The starting design is an 87-residue minibinder that sits on the ferric uptake regulation protein from Rhizobiaceae. A long binder loop runs along a target strand, while the binder's fourth helix lies across the neighbouring strands and an acidic stretch of target helix.

Target: MSEDRFPLRPDSLWYDAMRDRYGDAVPAIDHLQIRRGLQAIVEGLFDKLVDVDRFHACRVHGIVTRSAGFVVIDARFSDGATAADKRMCNRFLEHIHERLAESCEHCGKPGEIVAKAGLEALLDDPDAILGDRLLCTECYESWSGRDD

Starting design: MIKEKIRTILYLYDIGDKEGANDLVEEVARENPTPDPDSEDVPNSGYAGGLYTVEEVEELSKAYRKNGDKKALRRLKRHLIYQRDRQ

Co-folded model of the target and the binder:
């Protein structure tokens, strides 16, 4: 059986680089459930958090895919966050949520197609919906045509 | 109580009952208001960036109801998940 080339778990090399660059701002790897194509958007999120406030105003505790193109960010404000900080962070986080919802989970280009896990998989496992993913056309054709 | 209403709303969205879902999501928002993110009342704990005020929920509900705005639906669903997880 082929292994999933795009699991909902970052590879350790990327995660170690994130820890090196952003330090304690990065949550534990178990709380990052995104496919590789979304990694650049996540890097941009931490770039902004560290640059603006060194994560003093807003801390990310997790980034979790709930279904194709639907990613949830568990972000919390610090006790010292001002109203202006909260407003800025909330608007930025909304932007990040929208980018995640519109991007191919394999390559990061604009997403166009929801690739479904399939009825048979859902019958075997109610959580198989996490196999669903948002893909661009090129990645979808590569993924769906593998067995040709 | 609120978790059950949220489960019902998410189900109604899944079966395409926009009117039922939107009426209930607005009701839940009025019963459980989120502070204005520009105010000093925004709590420091819980999920940031995913909750909307009553006015914002009503605008998102209108956008989804009137135009089928999928972005509005995503935001409404995210709001509900964040509310549920705060319970």
């Amino acid at each position: 059986m082929s292994e999933d080339r795009f699991p909902l778990r970052p590879d350790s090399l990327w995660y170690d680089a994130m820890r090196d660059r952003y330090g304690d701002a990065v949550p534990a790897i178990d709380h990052l459930q995104i496919r590789r194509g979304l990694q650049a958007i996540v890097e941009g999120l931490f770039d902004k958090l560290v640059d603006v406030d060194r994560f003093h105003a807003c801390r990310v505790h997790g980034i979790v895919t709930r279904s194709a193109g639907f990613v949830v960010i568990d972000a919390r404000f610090s006790d010292g966050a001002t109203a202006a900080d909260k407003r800025m962070c909330n608007r930025f986080l909304e932007h990040i949520h929208e980018r995640l919802a519109e991007s191919c989970e394999h390559c990061g280009k604009p997403g166009e197609i929801v690739a479904k896990a399939g009825l048979e998989a859902l019958l075997d496992d109610p959580d198989a919906i996490l196999g669903d993913r948002l893909l661009c056309t090129e990645c979808y054709e590569s993924w769906s045509g593998r067995d040709d | 109580m609120i978790k059950e209403k949220i489960r019902t709303i998410l189900y109604l969205y899944d079966i395409g009952d926009k009117e039922g879902a939107n009426d209930l999501v607005e009701e839940v928002a009025r019963e459980n208001p989120t502070p204005d993110p520009d105010s000093e009342d925004v709590p420091n704990s819980g999920y940031a960036g995913g909750l909307y005020t009553v006015e914002e929920v009503e605008e998102l509900s209108k956008a989804y109801r009137k135009n089928g705005d999928k972005k509005a639906l995503r935001r409404l669903k995210r709001h509900l998940i964040y509310q549920r997880d705060r319970q």

In the loop, binder N44 and A48 form backbone hydrogen bonds with target F77 and A75. On helix 4, binder R74, R75 and R78 meet target E94, E98 and E102, and binder I81 and Y82 rest against target F70, V72 and I73. The structures and binding effects here all come from a prediction model, so treat them as plausible estimates rather than measurements. Each candidate is built on and compared with the reference, meaning the best design so far.

The first candidate combines N44→Y and G46→P, and it is predicted to bind more weakly. Besides pairing with target F77, N44 leans on target D79 and hydrogen-bonds to target K86, while G46 only grazes target R76. Tyrosine may crowd this spot, and proline removes a backbone NH and restricts the loop's shape. The candidate cannot be placed reliably, so both explanations are inferences from the old contacts.

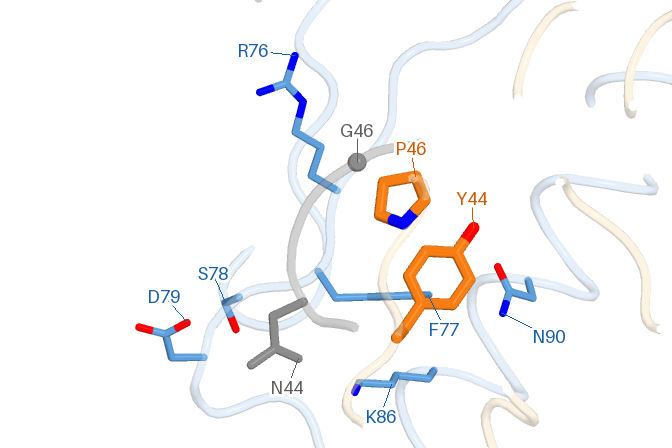
N44→Y and G46→P laid onto the reference pose near target R76, F77, D79 and K86, with old side chains gray, new ones orange and target residues blue. Throughout, dashed lines are the polar contacts of just the one model drawn; the description keeps to bonds found in a majority of the models.

With S39→M and I81→E, the modelled interface deteriorates. S39 hardly reaches target A83, but I81 lies against the ring of target F70. No dependable pose emerges, though trading that hydrophobic contact for a carboxylate is a plausible cost.

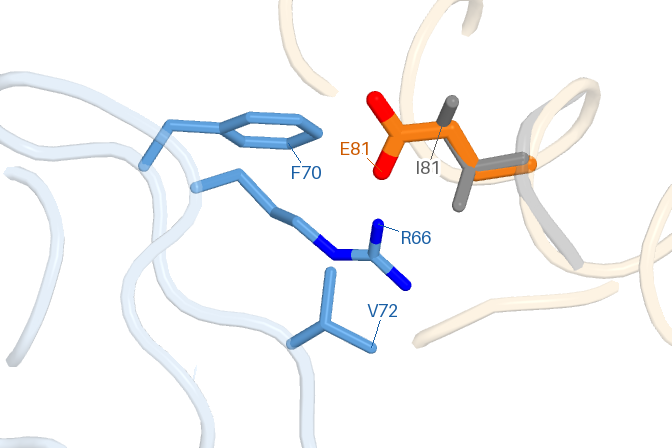
I81→E overlaid on the reference pose, beside target R66, F70 and V72.

Pairing S39→V with Y82→W also lowers predicted affinity. Y82 nestles against target V72 and I73 and hydrogen-bonds to the I73 backbone and target H97. Tryptophan is larger and lacks the hydroxyl, so it probably cannot reproduce that arrangement. Its actual placement is uncertain, as is the valine's share of the loss.

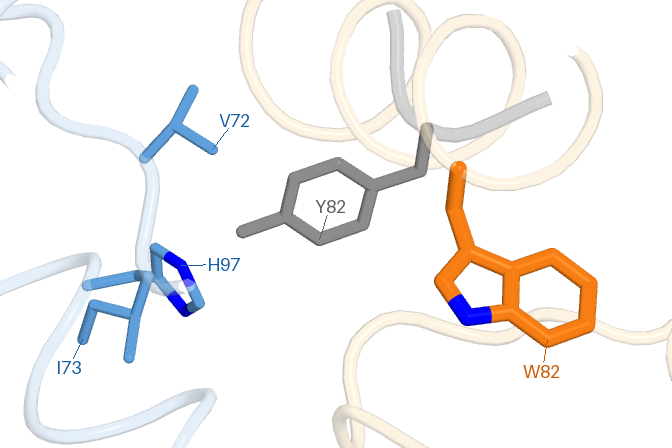
Y82→W on the reference pose, with target V72, I73 and H97.

Y52→I together with D85→N gives a predicted loss. In the reference, Y52 hydrogen-bonds to target E94 and D85 forms a salt bridge with target R66. The new contacts are unresolved, but isoleucine has no hydroxyl and asparagine no charge, so either substitution could be responsible.

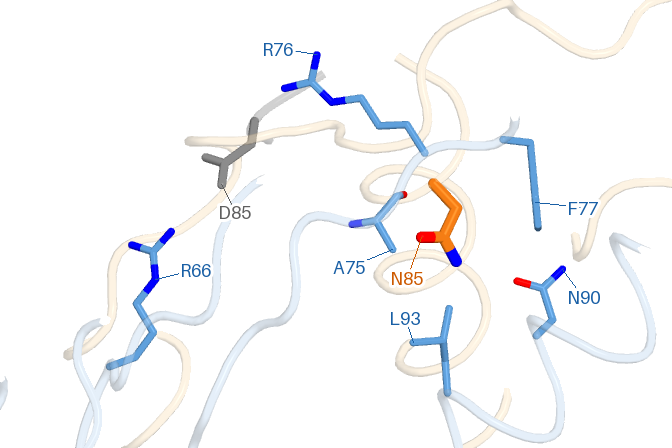
D85→N superimposed on the reference pose, with target R66 among the residues drawn.

The candidate carrying D38→Y and R78→F is expected to bind more weakly. D38 pairs with target R87. R78 does two jobs, lying against target F70 and H97 while bridging to target E94 and E98. Aromatic rings might retain some packing but cannot form those salt bridges, and the model finds no convincing pose.

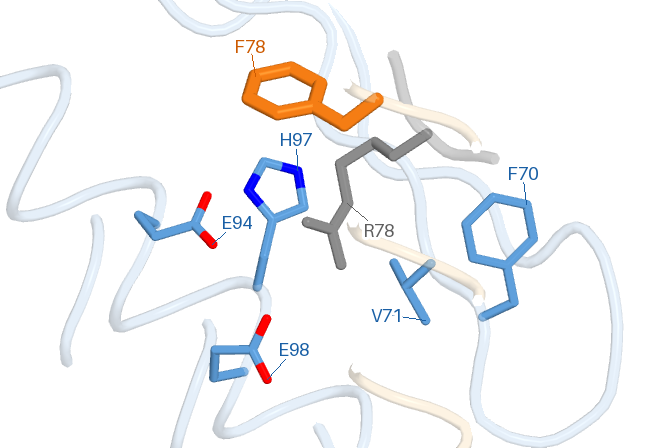
R78→F in the reference pose, near target F70, E94, H97 and E98.

Next come R75→V and D85→E, and predicted affinity is lower. Valine cannot replace the salt bridges from R75 to target E94 and E98. Glutamate keeps the charge facing target R66, although with a longer reach. The lost arginine looks the likelier cause, but there is no trustworthy pose and the two effects are not separated.

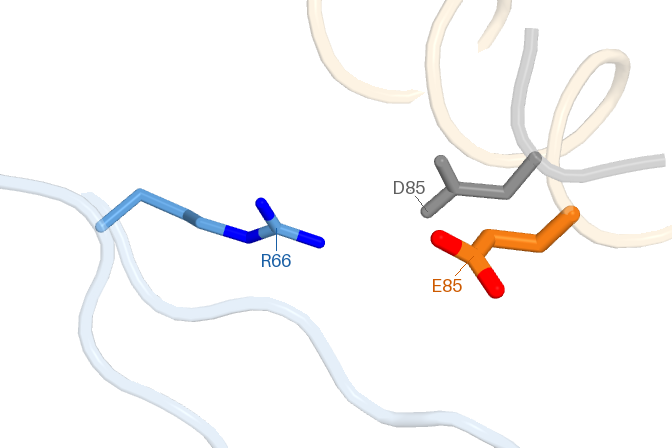
D85→E laid onto the reference pose next to target R66.

Y52→F with R75→H makes the modelled interface worse. Both original residues engage target E94. Phenylalanine lacks the hydrogen-bonding hydroxyl, and histidine is shorter than arginine and mostly neutral. The binder's position becomes uncertain, perhaps because it has less to offer the acidic patch.

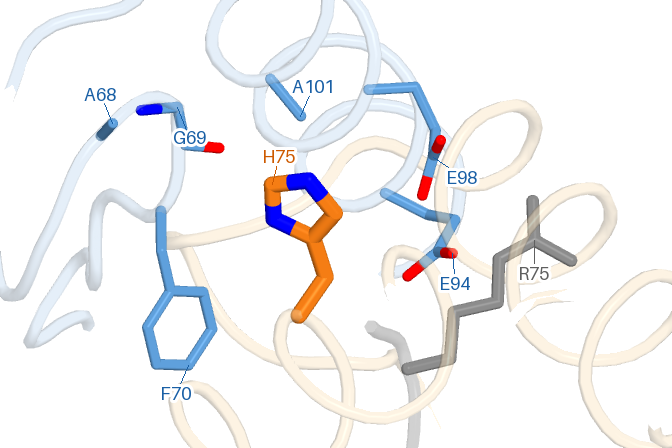
R75→H overlaid on the reference pose, with target F70, E94 and E98.

Substituting Y47→E and R75→A brings a predicted loss. Y47 rests on target D74, where a glutamate could be repelled, and alanine gives up the salt bridges to target E94 and E98. No clear pose is available to check either explanation.

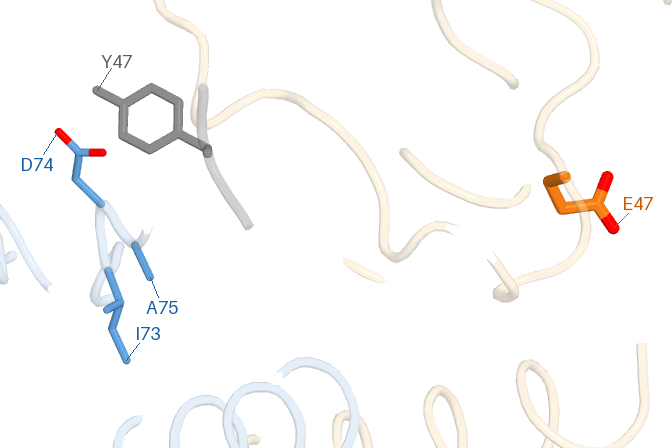
Y47→E on the reference pose, alongside target I73, D74 and A75.

For G20→S plus N44→P, predicted binding is weaker, leaving the starting design as the reference. G20, in helix 2, has no lasting contact with the target. N44 pairs with the backbone of target F77, and proline could distort that stretch of loop, though the new geometry is unresolved.

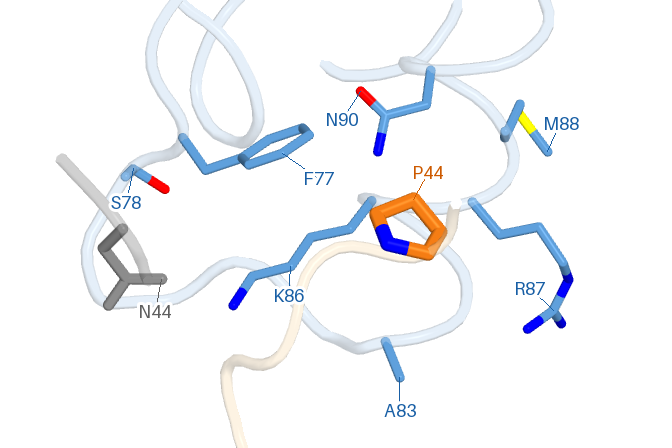
N44→P placed on the reference pose near target F77, S78 and K86.

With V42→A and N44→A, the modelled interface improves. V42 had lain against target K86 and hydrogen-bonded to it through the backbone, whereas A42 only brushes it. A44 likewise gives up the asparagine's hydrogen bonds and just skims target F77, S78 and D79. Elsewhere, binder R78 gains contact with target V72, and binder Y82 loses its hydrogen bond to target H97.

These contacts do not readily explain the gain, although smaller side chains may let the loop settle more comfortably. Both alanines are carried into the new reference.

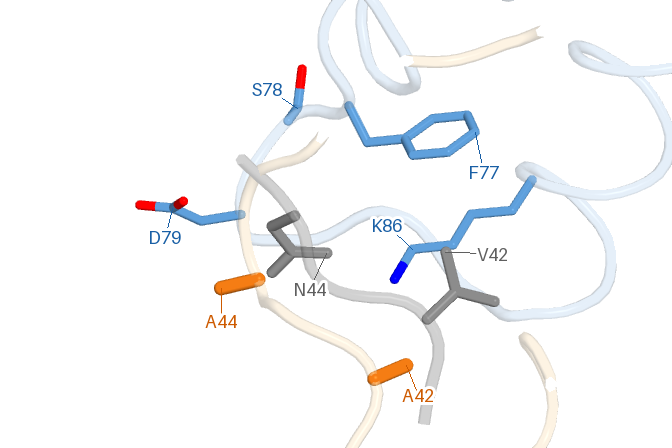
V42→A and N44→A beside target F77, S78, D79 and K86.

On that background, S45→N and Y47→R are predicted to weaken binding greatly. S45 makes only glancing contact with target F77 and D79, but Y47 now lies against target R76 and hydrogen-bonds to it. An arginine there would bring positive charges together, which may be why no reliable pose is found.

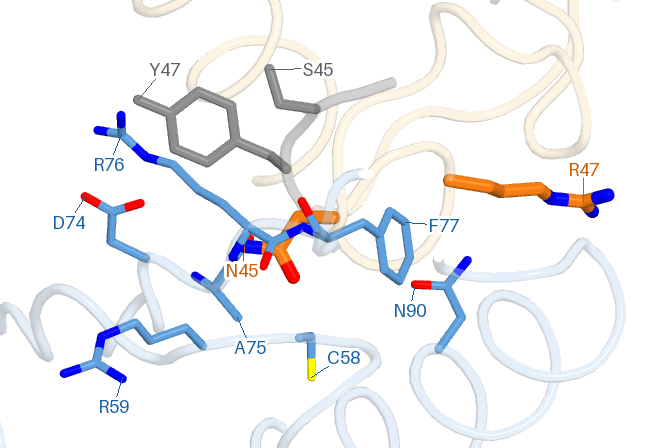
S45→N and Y47→R laid onto the reference pose, near target D74, R76 and F77.

Combining R7→K with Y47→R gives much lower predicted affinity too. R7 sits in helix 1 without a steady target partner, and lysine preserves its charge. The pose is again uncertain. Two large losses sharing Y47→R point toward that substitution, although it is never tested alone.

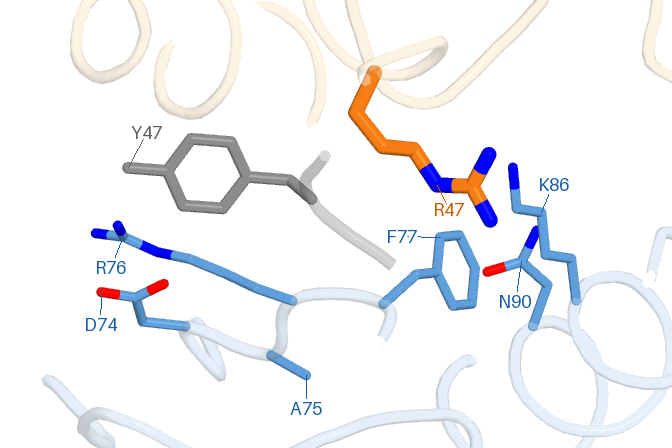
Y47→R on the reference pose, with target D74, A75, R76 and F77.

D38→N and A48→I produce a large predicted loss. Asparagine removes the charge that pairs with target R87. A48 hydrogen-bonds to the backbone of target A75 and tucks its methyl against target A75 and F77, so a branched isoleucine could push the backbones apart. The new contacts are too uncertain to confirm this.

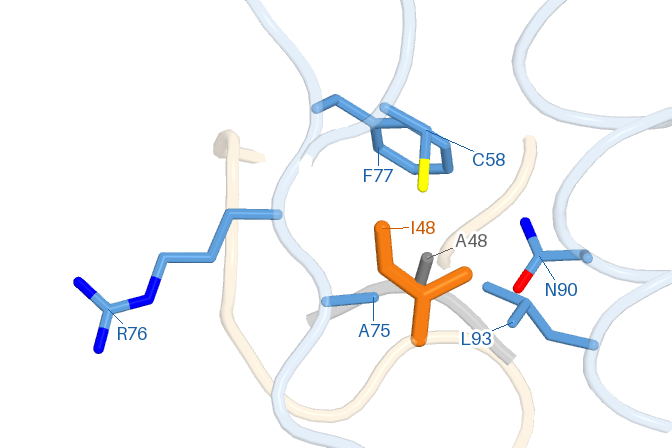
A48→I among target A75, F77, N90 and L93.

When D38→Y is paired with R75→V, the modelled interface deteriorates sharply. In this reference D38 bridges to target R87 and R75 to target E94. Neither replacement is charged, so the loop and helix 4 presumably each lose an anchor, and the binder has no well-defined placement.

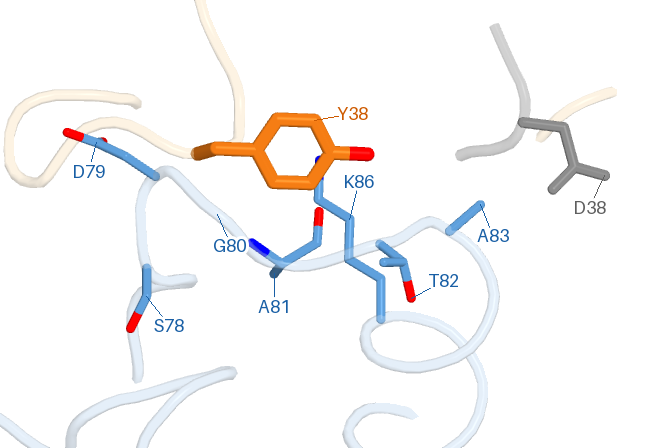
D38→Y superimposed on the reference pose, near target D79, A83 and K86.

The candidate with A48→Y and R75→Y is predicted to bind far more weakly. One tyrosine must fit where a methyl met target A75 and F77, and the other replaces the charge facing target E94. Crowding and a missing salt bridge are both reasonable suspects, with no credible pose to decide between them.

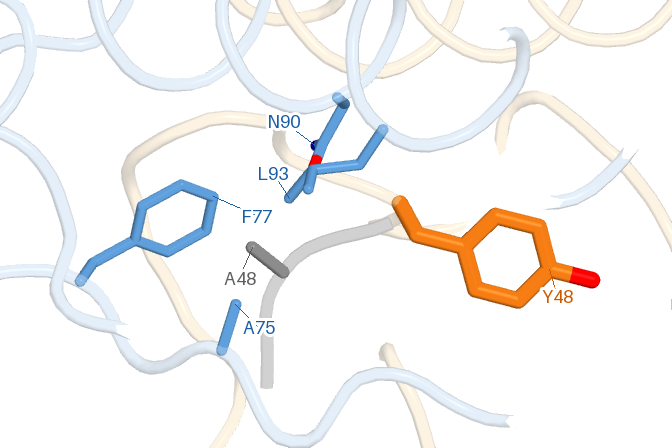
A48→Y overlaid on the reference pose, with target A75, F77, N90 and L93.

With S45→N and Q83→L, predicted affinity is much higher. Like the serine before it, N45 only grazes target F77 and D79, and it adds a light touch on target R76. Binder position 83, in helix 4, has no steady target contact before or after. The clearer differences lie elsewhere: binder R74 regains its salt bridge to target E102, and binder Y82 both hydrogen-bonds to and rests against target H97, while binder R78 leaves target V72.

Leucine favors helices and might help seat helix 4, or asparagine might adjust the loop, but their direct contacts do not explain the gain and neither can take sole credit. Both join the reference. The result also strengthens the suspicion that Y47→R caused the loss when it accompanied S45→N.

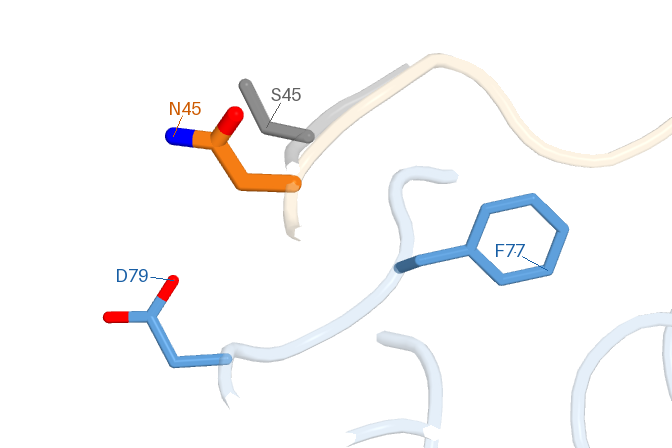
S45→N next to target F77 and D79.

Y47→Q with R74→Y leads to a steep predicted loss. Y47 lies against target R76, and R74 bridges to target E98 and E102 while touching target A101. Glutamine removes an aromatic face suited to packing against arginine, and tyrosine removes a charge suited to the glutamates. Either could matter, and the resulting pose is unclear.

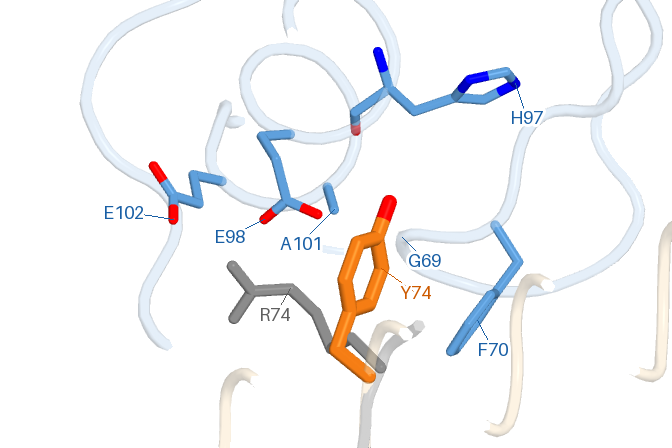
R74→Y on the reference pose, near target E98, A101 and E102.

After A44→S and R75→K, the modelled interface is far worse. S44 makes only faint contacts, much as alanine did. K75 lies against target E94 and keeps that salt bridge, but lacks the one arginine also made to target E98. Binder I81 loses contact with target R66 as well. Arginine's broad guanidinium group may span the glutamates better than lysine's amine, although the serine could contribute to the loss.

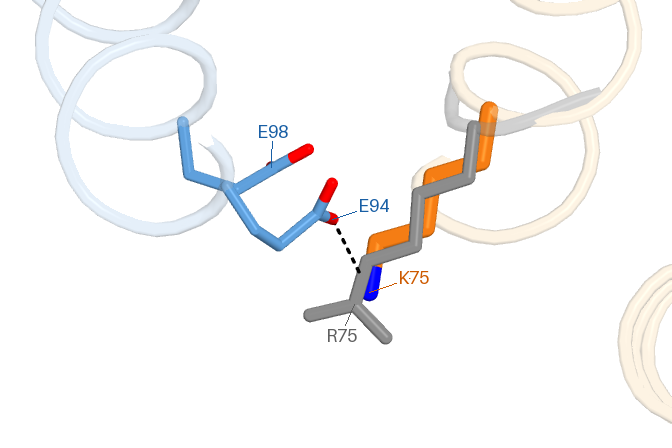
R75→K with target E94 and E98.

Introducing N45→R and A48→R makes predicted affinity much lower. N45 sits lightly by target R76, F77 and D79, and A48 fits closely against target A75 and F77. The candidate has no reliable pose, but long, positive side chains could disrupt the backbone pairing and repel target R76.

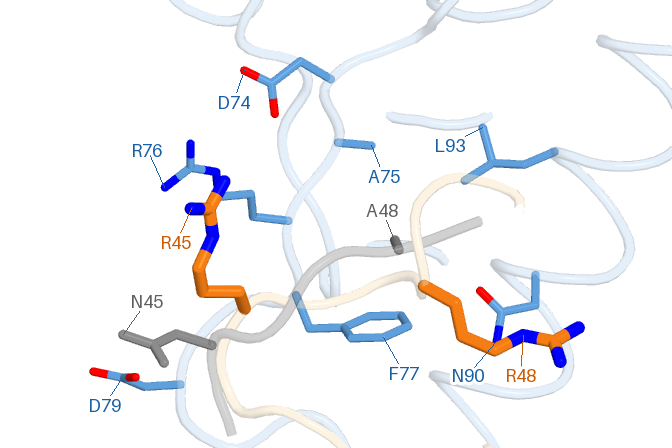
N45→R and A48→R laid onto the reference pose, near target A75, R76, F77 and D79.

The best design overall carries V42→A, N44→A, S45→N and Q83→L. Its interface is modelled with confidence, and it is predicted to bind much more tightly than the starting design.

Final design: MIKEKIRTILYLYDIGDKEGANDLVEEVARENPTPDPDSEDAPANGYAGGLYTVEEVEELSKAYRKNGDKKALRRLKRHLIYLRDRQ

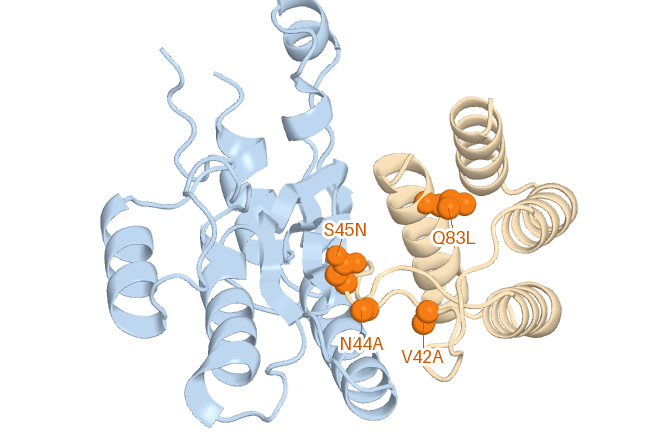
The whole final complex, with the target pale blue, the binder pale orange and side chains that differ from the start as orange spheres.

Against this target, the predictions favor a loop that can bring its backbone close to the strand. In the final design, binder G46 and A48 pair with target F77 and A75, and the backbones of binder P43 and G49 hydrogen-bond to target K86 and N90. Small residues suit binder positions 46 and 48, and alanines at 42 and 44 are favored as a pair, as are N45 and L83. Around them, the preferred loop offers an acid at 38 for target R87, a tyrosine ring at 47 for target R76, and a tyrosine hydroxyl at 52 for target E94.

On helix 4, the predictions favor arginines at 74, 75 and 78 facing target E94, E98 and E102. They also favor a hydrophobic residue at 81 against target F70, tyrosine at 82 for target V72, I73 and H97, and aspartate at 85 for target R66. They argue against prolines at binder positions 44 and 46, bulk at 48, charge at 47, and replacing R75, even with lysine. Because every candidate changes two residues, these preferences are best supported where losses recur with different partners, as at binder positions 47, 48 and 75.